# Substitutions in an antibody Fv against ribosomal protein S8

Target, archaeal 30S ribosomal protein S8: MIMVNTLADALNVIKNAERARQKEVIVSPASKLIQRVLRIFQQHAYIGEFERYDDGRQGKFKVALLGRINQCEALLRLNYKFEQYEELERRLLPAPGLGIIILTTNEGIMTMSEADEKGIGGITLAYVY

Starting binder, an antibody Fv: VH: QVQLQESGPGLVKPSETLSLTCTVSGFSVEDYIMHWVRQAPGKGLEWLGVILDEEVILYNTPFTSRLTISVDTSKNQFSLKLSSVTAADTAVYYCARNVLGGLEHWGQGTLVTVSS VL: EIVLTQSPDFQSVTPKEKVTITCRASQSIRSSLHWYQQKPDQSPKLLIKHASTLQSGIPSRFSGSGSGTDFTLTINSLEAEDAATYYCQQSKGMQFTFGQGTKLEIK

Structure prediction before any mutation:
């Protein structure tokens, strides 16, 4: 797979496996960015446990699927002020309080709700619901 | 024992490209948010840009056409290139490690003079 | 762009006095404001994170307060080694900005 944005590929693979009702899926190649996004998915119960496998290259993730993902996509990397987060939530998520948007910030990769509470801007990475 | 050290040429000619490397030890560059900041002689601090991970880079707006920031994880290095330099780019250049929005660790700084 | 304006630009102070330096943001940054000390020919040193959190190894005579747009760095009993330039920095935006600096000198 030849992709500049490996996060988009990883989330597409997860989404397709979820739609096929698979119990697990392999995501390749692994990266720190993908690992942190998957950690947030796990913390919010969208996926089960995942672990990294050494394949002699960049590695892979084996991800347990729970059937709880209706949609997930990587987002364009756009810089938003926290004052814009409500509008972004309404545009990307199906209802208030359903789903999450994941940002990278100068305080780490976190959900948009966390960034809003901290009052800091962020760059969009992904969403899931 | 976190350490950051900038290295590069002390003198660069106008219109050429300034190239700097920050070598870090005591941590893996890929695990932390890294910034470049500069300070012209007798002036204040000017933020240049950040790499949040290998895939997310932001530059200060005036520098977007001239500045390139990159990381080499195998060498544990964080680098900056600034093209088409002028005397206004004469400054001490610092790399810094961000922890929760604050720049907790700084390199010693390296002076780059742009002069013909 | 979030502009930070420090006051004063320069202050000559007597040892043991209480010194205050202010930083005003052009828009609310809540508590995303950090303070640095820079001595001549040295790198900046982080003193305070998030308006009021004193960093490890920084003497307790330093403190910070404020939120929103108005912030204060206080040195409760100035010592000679505190002669330096002080900067505030905001992290609300993805693009950091610094105040113009406040230079403290000992009388």
């Amino acid at each position: 797979m030849i992709m500049v944005n490996t996060l988009a590929d990883a989330l597409n693979v997860i989404k397709n496996a979820e739609r096929a009702r698979q119990k697990e899926v392999i995501v390749s190649p692994a990266s720190k960015l993908i690992q942190r996004v998957l950690r947030i998915f796990q913390q919010h119960a969208y996926i089960g446990e995942f672990e990294r496998y050494d394949d002699g290259r960049q590695g892979k993730f084996k991800v347990a699927l729970l059937g709880r993902i209706n949609q997930c996509e990587a987002l364009l990397r756009l810089n938003y002020k926290f004052e814009q987060y409500e509008e972004l939530e309404r545009r990307l998520l199906p209802a208030p309080g359903l789903g999450i948007i994941i940002l990278t910030t100068n305080e780490g990769i976190m959900t948009m709700s966390e960034a809003d509470e901290k009052g800091i801007g962020g760059i969009t990475l992904a969403y899931v619901y | 024992q976190v350490q950051l050290q900038e290295s590069g040429p002390g003198l660069v000619k106008p219109s050429e490209t300034l190239s700097l490397t920050c070598t870090v030890s005591g941590f893996s560059v890929e695990d932390y948010i890294m910034h470049w900041v500069r300070q012209a002689p007798g002036k204040g601090l000017e933020w240049l840009g950040v790499i949040l991970d290998e895939e997310v880079i932001l530059y200060n707006t005036p520098f977007t056409s001239r500045l390139t920031i990159s990381v080499d994880t195998s060498k544990n290095q964080f680098s900056l290139k600034l093209s088409s330099v002028t005397a206004a780019d004469t400054a001490v250049y610092y790399c810094a490690r961000n922890v929760l929005g604050g720049l907790e660790h700084w390199g010693q700084g390296t002076l780059v003079t742009v002069s013909s | 762009e979030i502009v930070l304006t420090q006051s004063p630009d320069f202050q000559s102070v007597t040892p043991k006095e209480k010194v205050t330096i202010t930083c005003r943001a052009s828009q609310s940054i809540r508590s995303s404001l950090h303070w640095y000390q820079q001595k001549p020919d040295q790198s900046p040193k982080l003193l305070i994170k998030h308006a009021s959190t004193l960093q490890s190894g920084i003497p307790s005579r330093f403190s910070g307060s404020g939120s929103g747009t108005d912030f204060t760095l206080t040195i409760n009993s100035l010592e000679a080694e505190d002669a330096a330039t002080y900067y505030c920095q905001q992290s609300k935006g993805m693009q950091f900005t610094f105040g113009q600096g406040t230079k403290l000198e000992i009388k």

Numbering is sequential along each chain and follows no antibody scheme. Binder residues are marked VH or VL, and unmarked residues belong to the target.

The site centred on the target loop T105, N106 and E107, together with the stretch from D116 to I123. At the start, both antibody chains converged on N106. VH also reached K32, L33 and R77, while VL reached N79, F82 and E83.

All structures and outcomes here were computed, not measured, and real binding may differ.

## Step 1: I to N at VH position 33, K to R at VL position 92

VH I33, in CDR-H1, rested against N106. VL K92, in CDR-L3, lay against F82, formed a salt bridge with E83 and shared a backbone hydrogen bond with G121. When asparagine and arginine were introduced, binding was predicted to weaken greatly.

The variant could not be placed reliably on the target, so no contacts explained the loss, and neither substitution could be singled out. The starting design was retained.

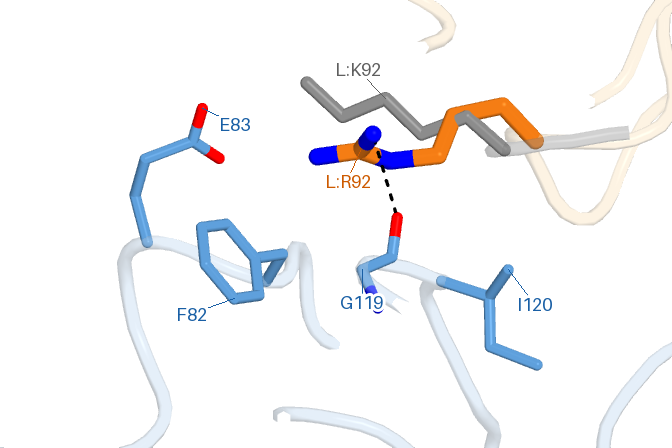
K to R at VL position 92, with the old side chain gray, the new one orange, and target F82, E83, G119 and I120 blue. In every panel, a dashed line is a polar contact in that particular model; the text follows the consensus of the predictions, so the two can differ.

## Step 2: S to A at VL position 32

VL S32, in CDR-L1, only grazed K118, G119 and I120. Against the best design so far, the alanine variant lost heavily on predicted affinity.

Again there was no dependable model of the complex. The serine hydroxyl may have supported the loop or its hydration, but its faint contacts did not explain so large an effect.

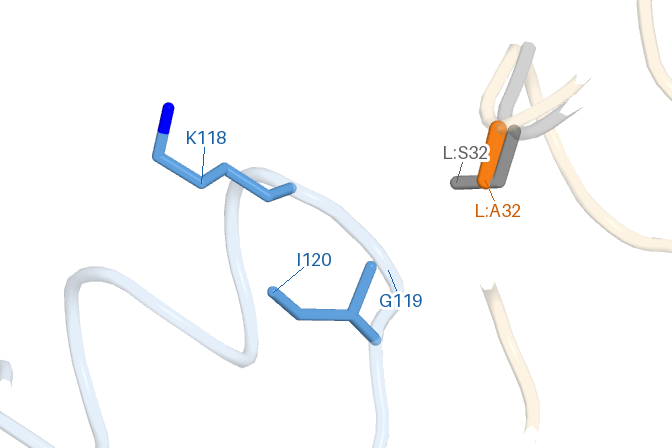
S to A at VL position 32, beside target K118, G119 and I120.

## Step 3: I to L at VH position 33, Q to E at VL position 95

VH I33 touched N106, while VL Q95, in CDR-L3, had no consistent target contact. The computed verdict on this pair was a gain, and both substitutions were carried forward.

VH L33 still touched N106, and VL E95 formed a hydrogen bond with N79, whose amide can donate to a carboxylate. VH L58 also met N79. N106 gained hydrogen bonds to the backbones of VL S91 and VL G93, while losing contact with VH H35 and VH L52. The gain may have reflected closer seating of CDR-L3, although neither substitution was isolated.

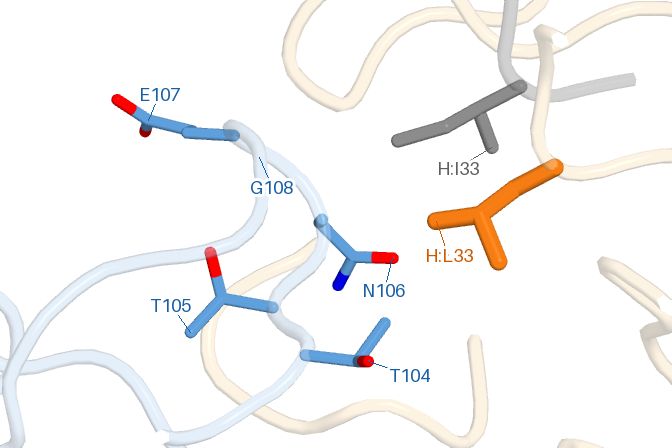
I to L at VH position 33, beside target T104 through G108.

## Step 4: S to Y at VH position 28, M to H at VL position 94

VH S28, in CDR-H1, brushed K32, whereas VL M94, in CDR-L3, nestled among N79, T105, G122 and I123. The variant's predicted affinity was far lower than that of the best design so far.

No reliable bound arrangement emerged. A rigid, polar histidine might fit poorly where flexible methionine had sat, but the tyrosine could also have contributed.

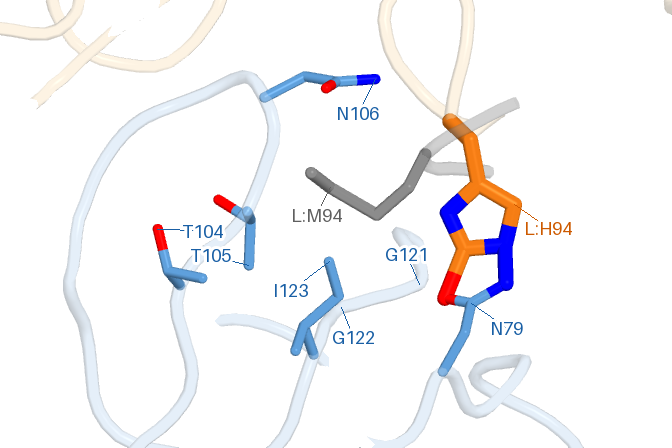
M to H at VL position 94, among target N79, T104 through N106, and G121 through I123.

## Step 5: S to Y at VL position 32

VL S32 now made only glancing contact with E107 and I120. The tyrosine variant was expected to bind better and was kept.

VL Y32 lay against E107 and I120 and formed a hydrogen bond with the K118 backbone, which VL R30 now also engaged. Tyrosine probably helped by spanning a gap with its ring while retaining a hydroxyl. Alanine had offered neither feature.

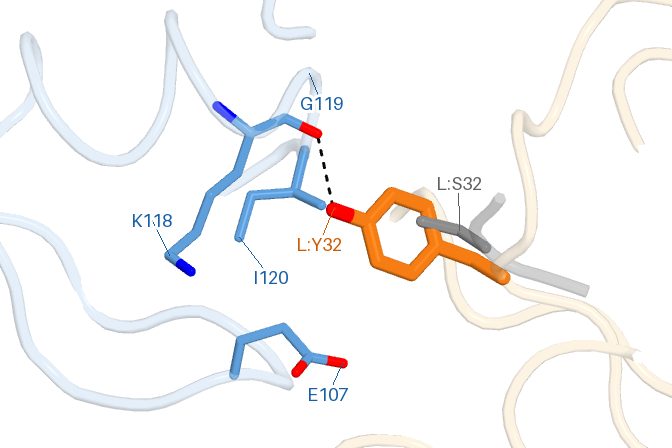
S to Y at VL position 32, beside target E107, K118, G119 and I120.

## Step 6: R to M at VL position 30, F to Y at VL position 96

VL R30, in CDR-L1, formed hydrogen bonds with the backbones of E117 and K118. VL F96, in CDR-L3, rested on N106. With both replaced, modelled binding worsened sharply.

VL M30 touched G119 without those bonds. VL Y96 still met N106, but VH N98 and VH G101 lost their hydrogen bonds to it. Losing arginine's donors, crowding N106 with a new hydroxyl, or both could have been responsible.

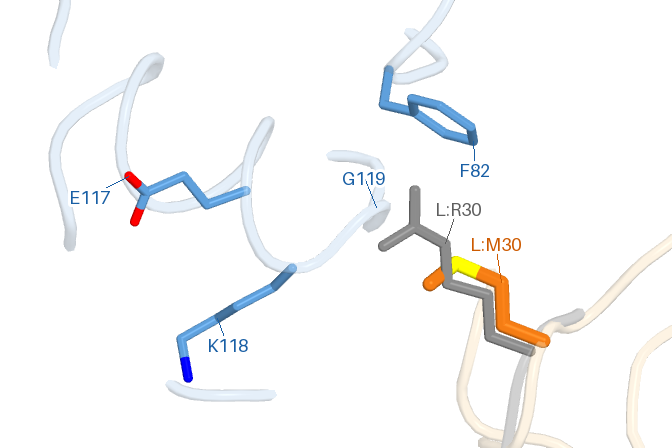
R to M at VL position 30, near target F82, E117, K118 and G119.

## Step 7: L to N at VH position 33, E to D at VH position 104

VH L33 by now only skimmed T104, T105 and N106, and VH E104, in CDR-H3, made no persistent target contact. With these substitutions in the binder, binding was expected to weaken.

VH N33 remained marginal, and VH D104 did not engage the target. VH N98 lost its hydrogen bond to N106, and VH V56 left T104. Both variants carrying VH N33 had fared poorly, suggesting a preference for an aliphatic residue, but each contained a second substitution.

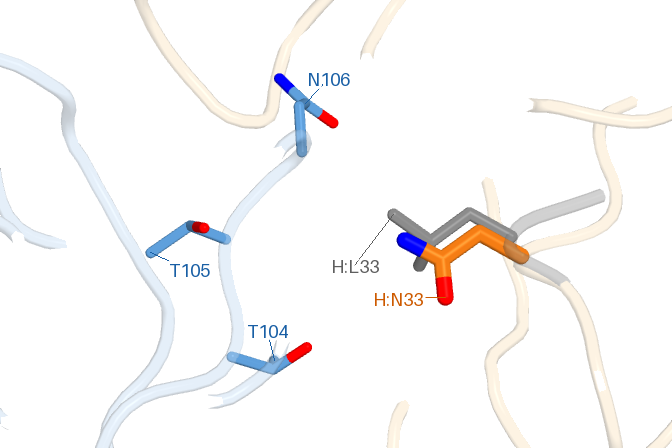
L to N at VH position 33, beside target T104, T105 and N106.

## Step 8: G to D at VL position 93

VL G93, in CDR-L3, bonded to N106 through its backbone. Against the best design so far, the aspartate variant won on predicted affinity and was carried forward.

VL D93 kept that hydrogen bond and added contact with K81. The bond from VL E95 to N79 reappeared, although VH lost contacts with K32, R36 and T104. A negative side chain near lysine was plausibly favorable, though no salt bridge was modelled there. Replacing glycine may also have steadied the loop.

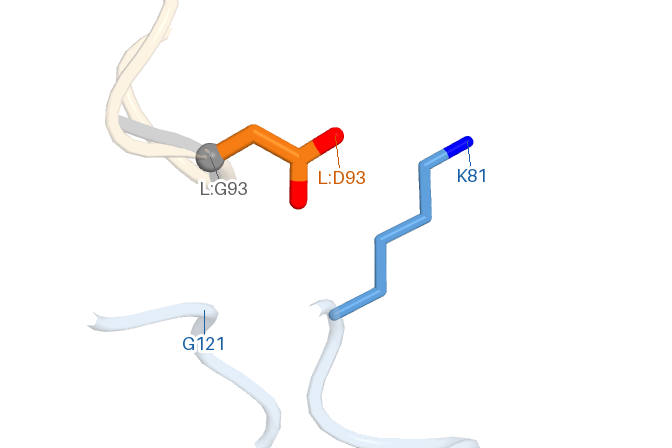
G to D at VL position 93, near target K81 and G121.

## Step 9: L to S at VH position 58

VH L58, in CDR-H2, lay across N79 and I123. Serine was computed to bring a large loss in binding.

VH S58 formed a hydrogen bond with N79 but no longer reached I123, and VH E55 lost its hold on T6 and L33. The new polar bond apparently could not replace leucine's nonpolar packing.

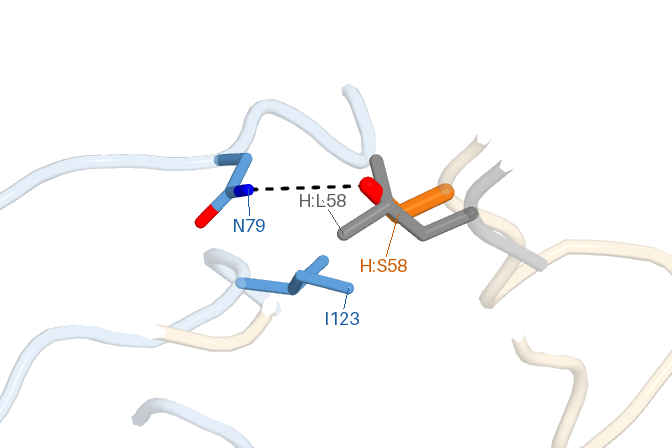
L to S at VH position 58, beside target N79 and I123.

## Step 10: G to Y at VH position 101

VH G101, in CDR-H3, made a backbone-to-backbone hydrogen bond with N106. With tyrosine there, predicted affinity was far below that of the best design so far.

VH Y101 merely brushed E107, and the backbone bond vanished. VH N98 also lost its bond to N106, and VL Y32 moved off E107. Glycine probably allowed a close approach or backbone shape that a bulky residue could not.

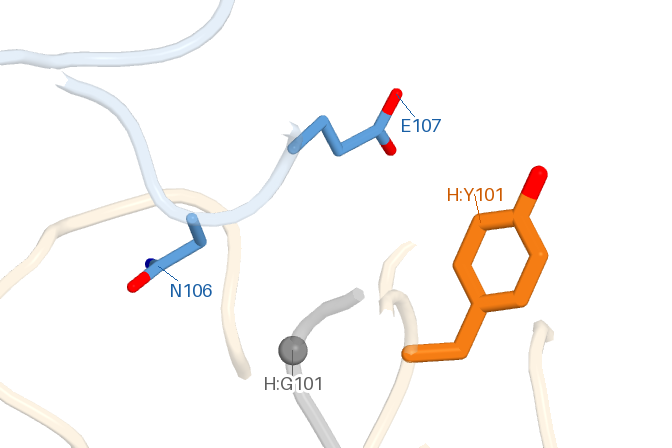
G to Y at VH position 101, beside target N106 and E107.

## Step 11: L to F at VH position 58

VH L58 still contacted N79 and I123. The phenylalanine variant was predicted to bind worse and was dropped.

VH F58 kept both partners, but VH V56 lost I123, VL M94 lost T104, and VL E95 lost its bond to N79. The larger ring probably displaced its neighbours. It cost less than serine had, consistent with a need for nonpolar bulk of about leucine's size.

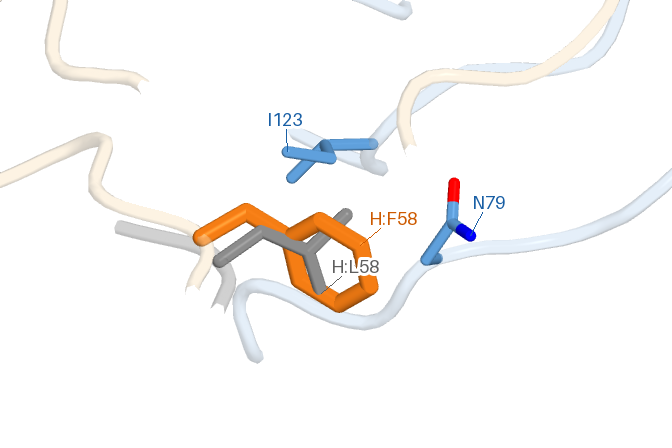
L to F at VH position 58, beside target N79 and I123.

## Step 12: E to Y at VL position 95

VL E95 formed a hydrogen bond with N79. The verdict for tyrosine was that modelled binding worsened.

VL Y95 leaned against N79 without that bond, and VH E55 lost contact with L33. This position seemed better served by a well-placed hydrogen bond acceptor than by added surface.

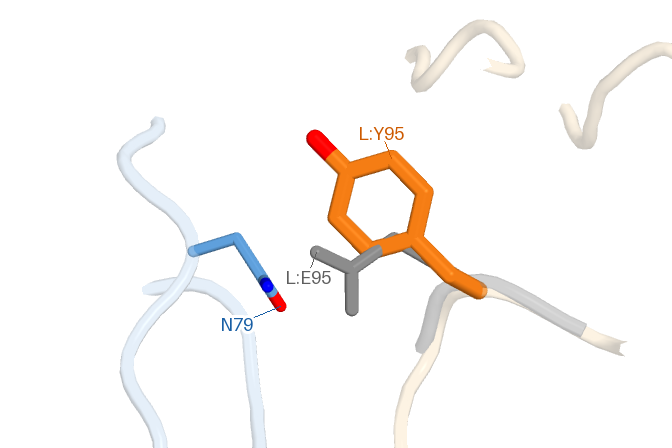
E to Y at VL position 95, beside target N79.

## Step 13: D to Q at VH position 31

VH D31, in CDR-H1, formed a salt bridge with K32 and a backbone hydrogen bond to R36. When glutamine was introduced, binding was predicted to stay about the same, and aspartate was retained.

VH Q31 touched K32 and preserved the bond to R36. The salt bridge apparently added little over neutral contact, as often happens where water competes for charged groups.

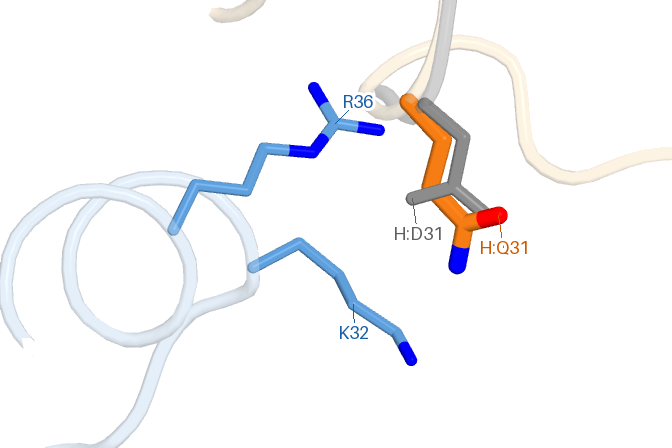
D to Q at VH position 31, near target K32 and R36.

## Step 14: L to Y at VH position 33

VH L33 lightly touched T104, T105 and N106. Against the best design so far, the tyrosine variant lost on predicted affinity.

VH Y33 pressed against T104 and formed a hydrogen bond with it, while VL M94 lost its contact there. The ring may have competed for space that methionine filled better.

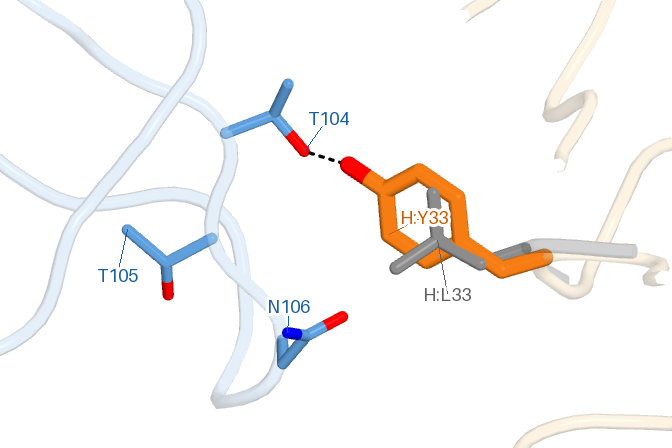
L to Y at VH position 33, beside target T104, T105 and N106.

## The final design and what the predictions favored

The best design overall came from step 8: VH: QVQLQESGPGLVKPSETLSLTCTVSGFSVEDYLMHWVRQAPGKGLEWLGVILDEEVILYNTPFTSRLTISVDTSKNQFSLKLSSVTAADTAVYYCARNVLGGLEHWGQGTLVTVSS VL: EIVLTQSPDFQSVTPKEKVTITCRASQSIRSYLHWYQQKPDQSPKLLIKHASTLQSGIPSRFSGSGSGTDFTLTINSLEAEDAATYYCQQSKDMEFTFGQGTKLEIK

It combined I to L at VH position 33 with three VL substitutions: S to Y at position 32, G to D at position 93 and Q to E at position 95. It was predicted to bind far better than the start, with a confidently modelled interface.

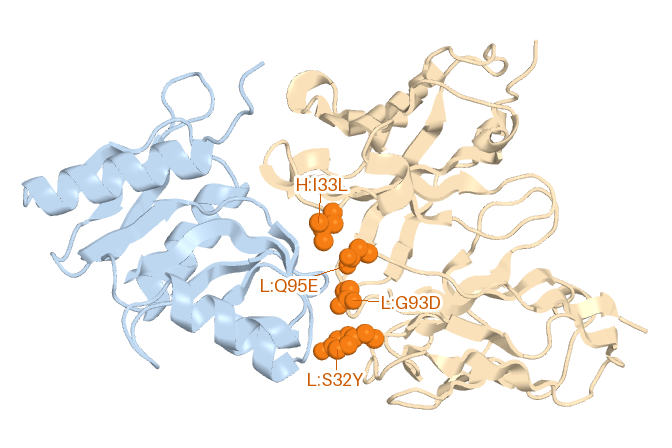
The final complex, with the target pale blue, the binder pale orange, and side chains that differ from the start as orange spheres.

The predictions favored a binder that enclosed N106, using hydrogen bonds from VH N98 and the backbones of VH G101, VL S91 and VL D93, with VL F96 alongside. Medium-sized nonpolar side chains, VH L58 and VL M94, covered I123.

Around this core, they favored tyrosine at VL position 32 and acidic residues at VL positions 93 and 95, facing K81 and N79. VL R30 and VL K92 supplied further polar contacts, although, like VL M94 and VL F96, they were replaced only in pairs. VH position 33 appeared to suit an aliphatic residue, while VH position 31 tolerated glutamine.

The predictions disfavored aromatic bulk at VH positions 33, 58 and 101 and at VL position 95, as well as trimming VH position 58 to serine or VL position 32 to alanine. A new hydrogen bond was not enough when it came at the expense of the packing by VH L58 or VL M94.